# A nanobody against 2-amino-4-hydroxy-6-hydroxymethyldihydropteridine pyrophosphokinase

The target is bacterial 2-amino-4-hydroxy-6-hydroxymethyldihydropteridine pyrophosphokinase: MMSSGCRTCSINTQARRPERLFGTRSFVRDCMVIAYIGMGSNIGDGKRTLQDAWKFIGDLDDITLSRLSSPYLSAPVDMVSQHWFTNAVGVVSTSLGPLELLHTLLEVEAVFGRTRSETGFGYQDRSLDLDLLYFQEVVMDTPELILPHPHVGKRLFVLEPLAEVTPDFTVLATGVTVSQMIQELQQSVHRGESKKQEISKSFW

The starting nanobody, numbered sequentially along its chain: QVQLQESGGGLVQAGGSLRLSCAVSGIDVDDIALYWYRQAPGKQRELVAIIFRSGLRFYADSAKGRFTISRDNTKNTVYLQMDNLKPEDTAVYYCNAGSDEDEYWGQGTQVTVSS

All structures and binding effects described here are computed, and none has been measured.

## CDR1 and CDR3

The first variant pairs A33R in the binder's CDR1 with G98A in CDR3. A33 has no stable partner, and G98 only grazes target R114. With these substitutions, predicted binding appears enhanced, and both enter the running best. R33 forms a salt bridge with target E107, while A98 remains marginal. The new charge pair is a plausible cause, though neither substitution is tested alone.

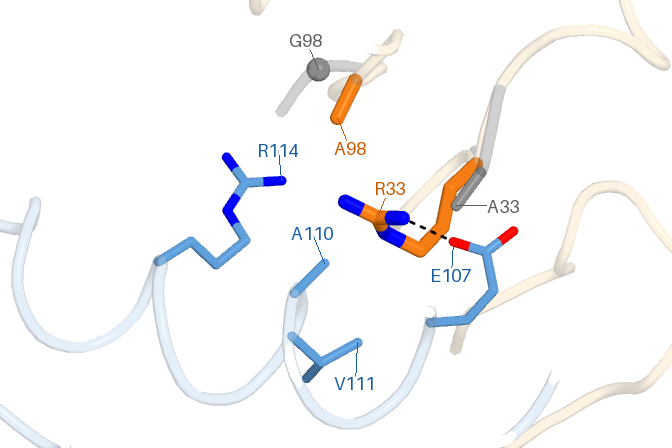
A33R and G98A near target E107, A110, V111 and R114, with old side chains gray, new ones orange and target residues blue. Dashes in these pictures mark polar contacts in a single prediction; the text goes by what most predictions agree on, which may be fewer bonds.

## CDR2 and neighboring Y35

Next come L56R and R57K. Binder L56 rests against target D61, L96 and T104, while R57 holds D61 through a salt bridge and a backbone hydrogen bond. For this variant, predicted affinity falls sharply relative to the running best. R56 keeps L96 and hydrogen-bonds to T104, but K57 lets go of D61, and binder R53 loses its salt bridge to target E107. Preserving a charge, it seems, need not preserve its interactions.

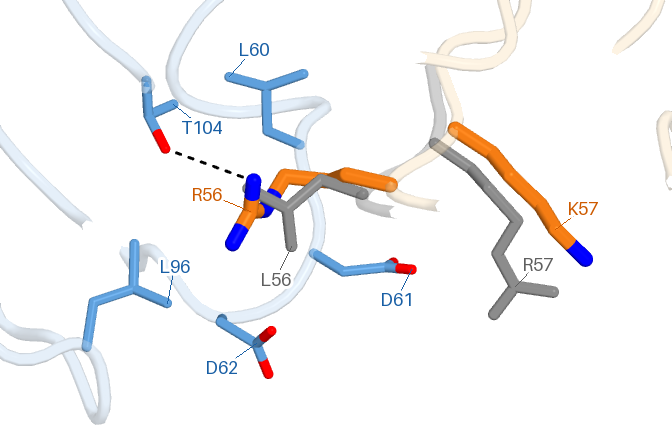
L56R and R57K with target L60, D61, L96 and T104.

R53K and L56Y replace the binder arginine paired with target E107 and that same leucine. This is probably a much worse binder, and it is set aside. The complex cannot be modelled reliably, so no contacts explain the result. Tyrosine may be too bulky at 56, but the lysine could also contribute.

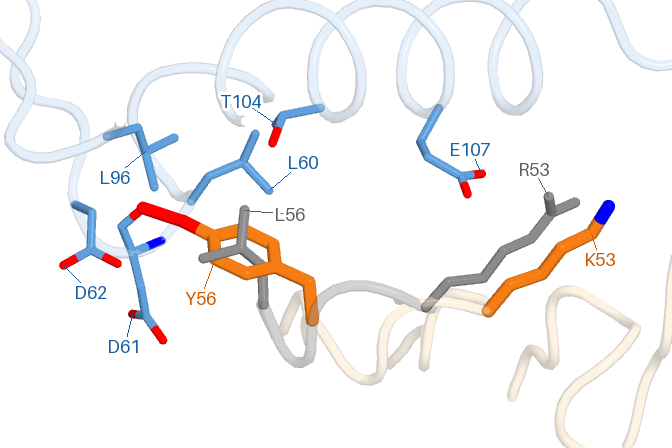
L56Y and R53K with target L60, D61, L96, T104 and E107.

R53K returns with R57Y, replacing the arginines that pair with target E107 and D61. Put simply, the binder is predicted to stick less tightly than the running best. K53 hardly reaches E107, and Y57 lies against D61 with a hydrogen bond but no charge pairing. Either weakened attachment could account for the drop.

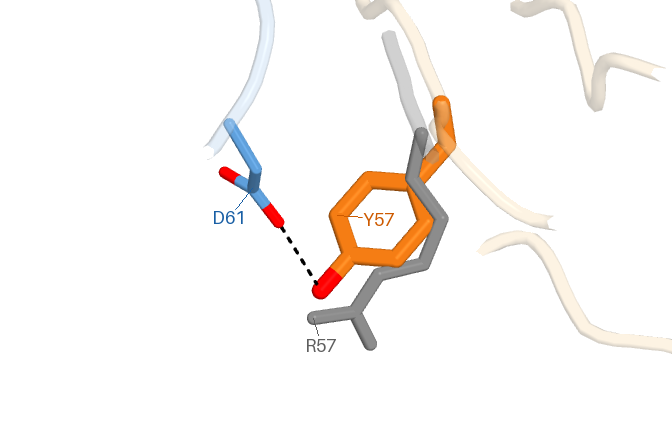
R57Y beside target D61.

Y35V and F58L shrink two binder aromatics: Y35 in CDR1 contacts target V111 and R114, and F58 in CDR2 contacts target F56 and D59. In their presence, predicted binding appears greatly diminished, and the running best stands. No dependable binding geometry emerges. Smaller aliphatic side chains may leave these surfaces uncovered, though their separate effects are unknown.

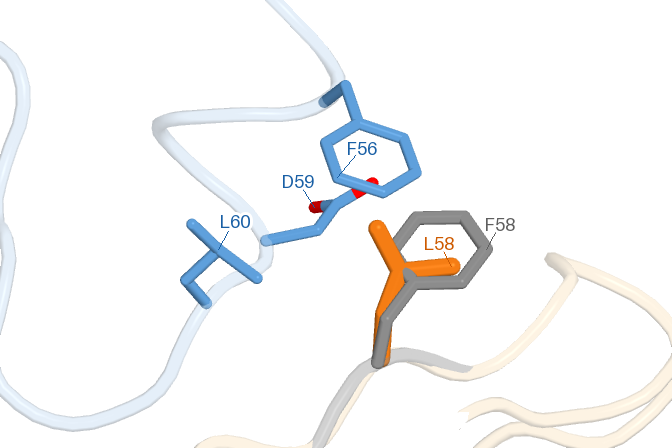
F58L, laid onto the earlier design's pose, with target F56, D59 and L60.

L56V alone shortens the leucine lying against target D61, L96 and T104. Computed affinity rises sharply, and this variant becomes the running best. V56 contacts target L60 and L96. Binder F52 now reaches target T104 and V108, and binder F58 regains a contact with L60. A compact hydrophobic residue probably lets the neighboring rings settle closer, consistent with the poor showing of variants carrying arginine or tyrosine here.

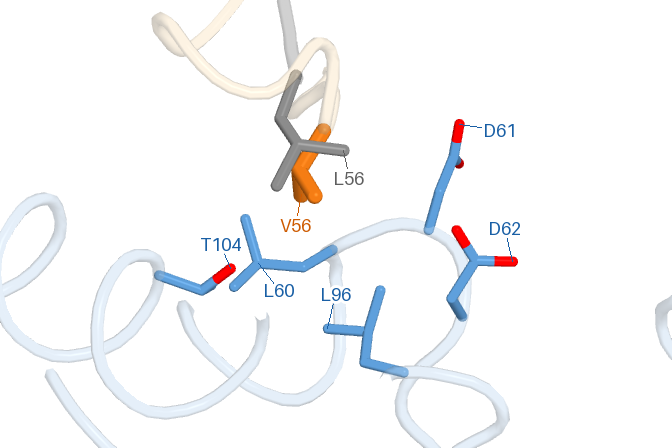
L56V with target L60, D61, L96 and T104.

R53I replaces an arginine that engages target E107 through packing, a salt bridge and a backbone hydrogen bond. The change is probably neutral for binding and is not kept. I53 retains the backbone bond, and binder S54 adds another to E107. With R33 also there to pair with that glutamate, the charge at 53 seems dispensable.

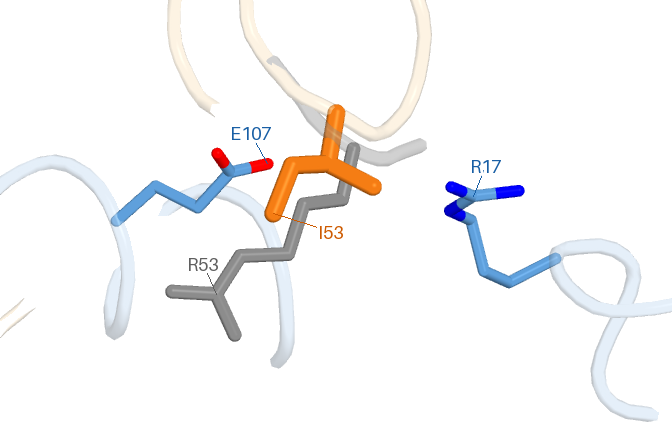
R53I with target R17 and E107.

## Around target R114

Y35P replaces the binder tyrosine that lies against target V111 and R114 and now also hydrogen-bonds to R114. The binder is expected to stick far less tightly, so Y35 stays. The model finds no trustworthy placement. Proline lacks both ring surface and hydroxyl of the tyrosine kind, and may also distort the strand, so the cause could be lost contacts, folding or both.

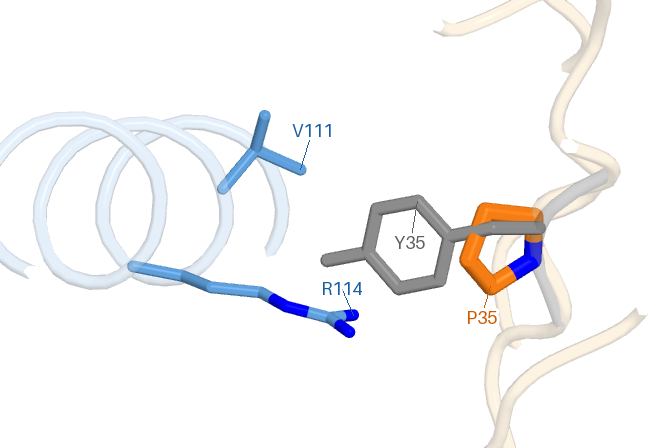
Y35P, laid onto the earlier design's pose, with target V111 and R114.

N96Q lengthens a CDR3 side chain that hydrogen-bonds to target R114. In its presence, predicted binding appears unaffected, and the running best is unchanged. Q96 only brushes R114, and binder Y35 loses contact with target V111, while R33 gains packing against target E107. The hydrogen bond from position 96 apparently contributes little.

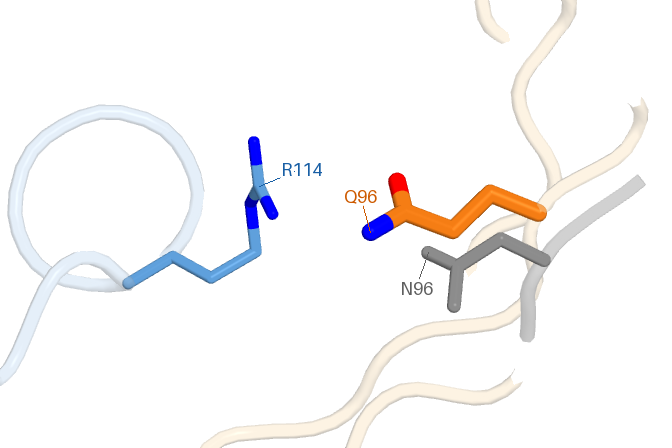
N96Q beside target R114.

## Positions 54 and 58 of CDR2

S54T and F58W enlarge two binder residues. S54 scarcely meets target T104 and E107, while F58 covers target F56, D59 and L60. Predicted affinity rises, and both substitutions are carried forward. T54 leans on target H103 and hydrogen-bonds to T104, which binder V56 now also touches. W58 keeps the phenylalanine's partners. The added contacts near threonine suggest a reason, but its contribution cannot be separated from the larger ring's.

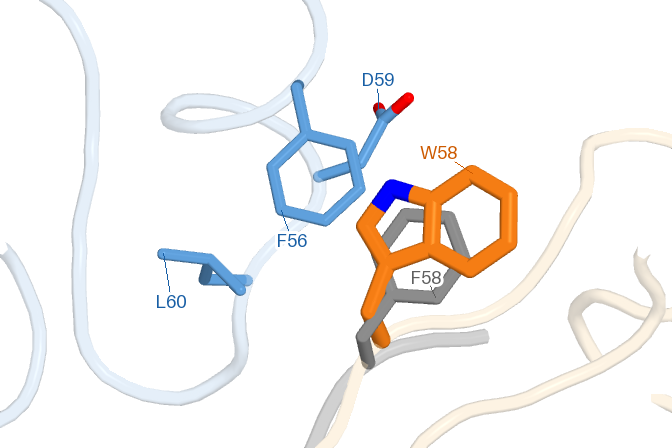
F58W with target F56, D59 and L60.

## Positions 59 and 96

Y59G removes a CDR2 ring that only skims target D59, and N96D puts a negative charge on the binder residue hydrogen-bonded to target R114. Together they are probably neutral for binding, and neither is kept. G59 remains peripheral, while D96 forms a salt bridge with R114. A gain at one site could be masking a loss at the other.

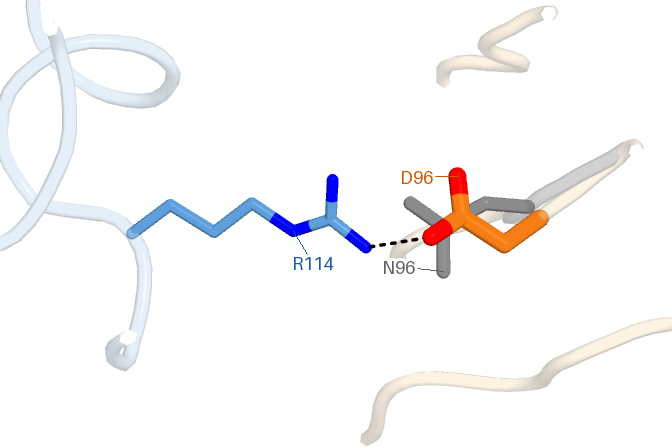
N96D beside target R114, with the old binder laid onto the new pose.

N96D is then made alone, again replacing the amide bonded to target R114. Put simply, the binder is predicted to stick much as before, so N96 stays. The salt bridge reappears, and binder Y35 gains a hydrogen bond to R114. The cost of stripping water from the charges may offset their attraction. The result also suggests that Y59G mattered little.

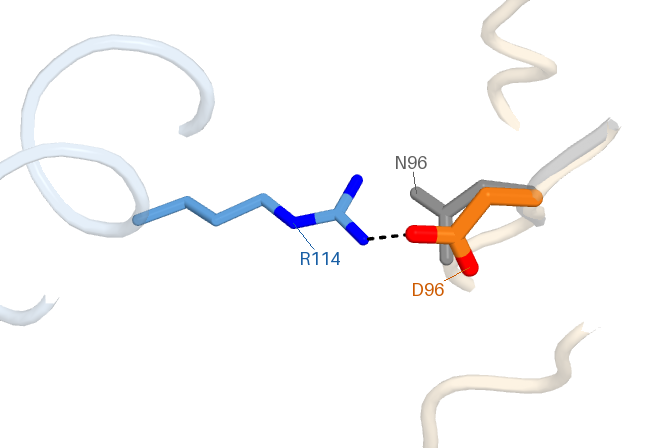
N96D alone beside target R114, with the old binder laid onto the new pose.

## CDR2 against target E107 and F56

R53I is revisited with T54 and W58 in place, the arginine still making its salt bridge, backbone bond and packing contact with target E107. Predicted binding appears unaffected, and R53 is retained. I53 preserves the backbone bond and packing, and binder T54 adds a backbone bond to E107. These contacts again seem able to stand in for the charge.

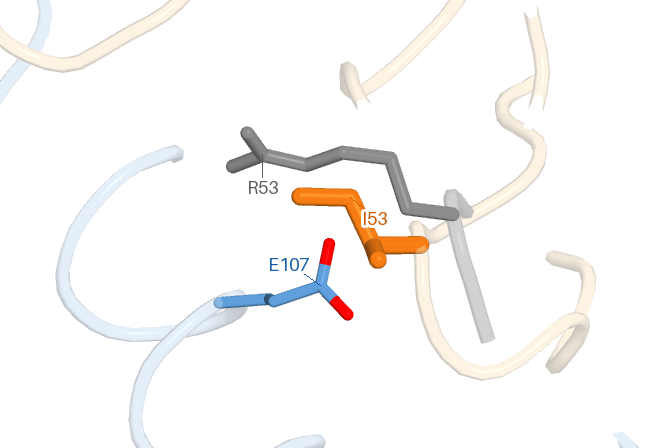
R53I beside target E107.

The next variant combines R53I, at the E107 contact, with W58G, which removes the binder's ring from target F56, D59 and L60. Computed affinity falls relative to the running best. G58 makes only glancing contacts, binder Y35 and I50 both lose target V111, and R33 loses its salt bridge to E107. Since R53I alone is tolerated, the missing ring probably loosens the wider interface.

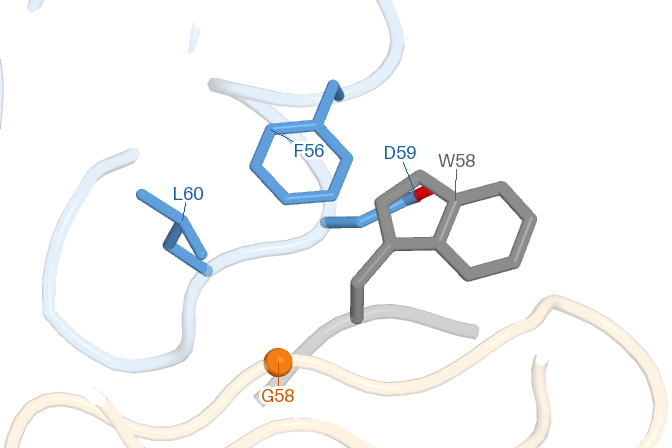
W58G with target F56, D59 and L60.

W58Y offers a smaller aromatic to that same patch of target F56, D59 and L60. It is probably a neutral change for binding, and W58 stays. Y58 keeps the same partners, while framework Y37 and R45 pick up target F121 without evident benefit. Having a ring here seems more important than whether it is tryptophan or tyrosine.

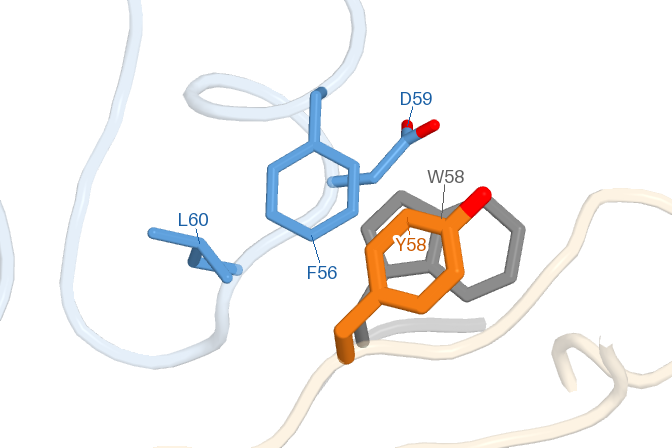
W58Y with target F56, D59 and L60.

R53N joins W58Y, changing the binder's contacts with target E107 and the F56 patch together. This binder is expected to stick less tightly and is not adopted. Y58 keeps its partners, and N53 touches and hydrogen-bonds to E107, but lacks the salt bridge and the backbone bond. Because W58Y alone is neutral, asparagine is the likely cause, perhaps because it gives up the backbone bond that isoleucine preserves.

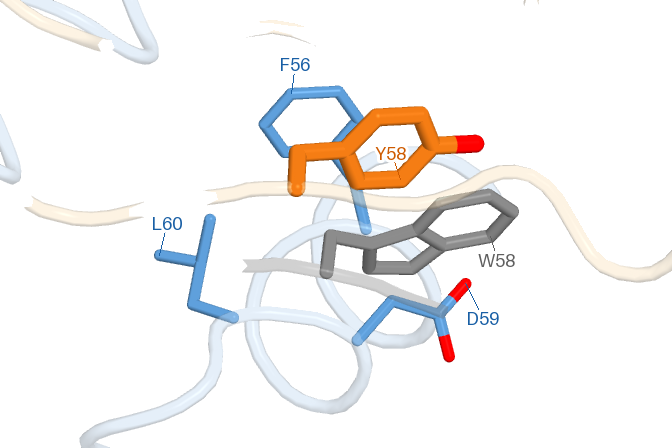
W58Y, in the variant with R53N, beside target F56, D59 and L60.

## The whole interface

The best design carries A33R, S54T, L56V, F58W and G98A. It has a confidently modelled interface and is predicted to bind far better than the starting nanobody.

Its sequence is: QVQLQESGGGLVQAGGSLRLSCAVSGIDVDDIRLYWYRQAPGKQRELVAIIFRTGVRWYADSAKGRFTISRDNTKNTVYLQMDNLKPEDTAVYYCNAASDEDEYWGQGTQVTVSS

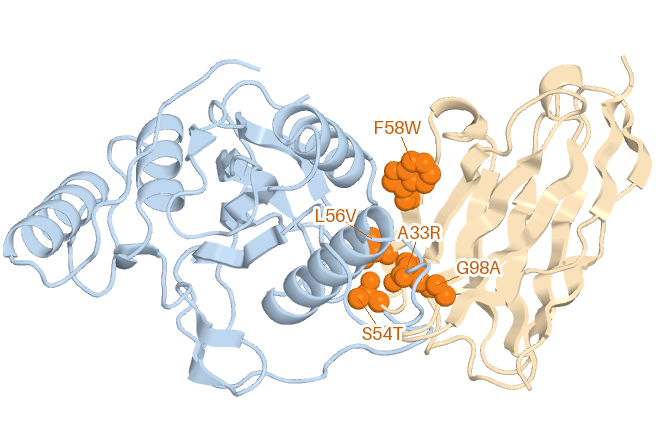
The final complex, with the target pale blue, the binder pale orange and side chains that differ from the start as orange spheres.

The predictions favor a hydrophobic center, with binder I50 and F52 over target F56 and V111, although neither binder residue is varied. Beside them, position 56 does best as a compact valine against target L60, L96 and T104. Position 58 favors an aromatic over target F56, D59 and L60, and position 35 a tyrosine against V111 and R114.

Around this center, the favored design places R33 at target E107, T54 at H103 and T104, and R57 at D61, though these positions are only ever changed in pairs. Position 53 accepts arginine or isoleucine, both of which keep the backbone bond to E107. Position 96 tolerates asparagine, glutamine or aspartate, with no predicted reward for another salt bridge to target R114.

The predictions argue against proline at 35, glycine at 58 and asparagine at 53. On the weaker evidence of paired substitutions, they also discourage bulky residues at 56, lysine at 53, replacing R57, and trading the rings at 35 and 58 for aliphatic side chains.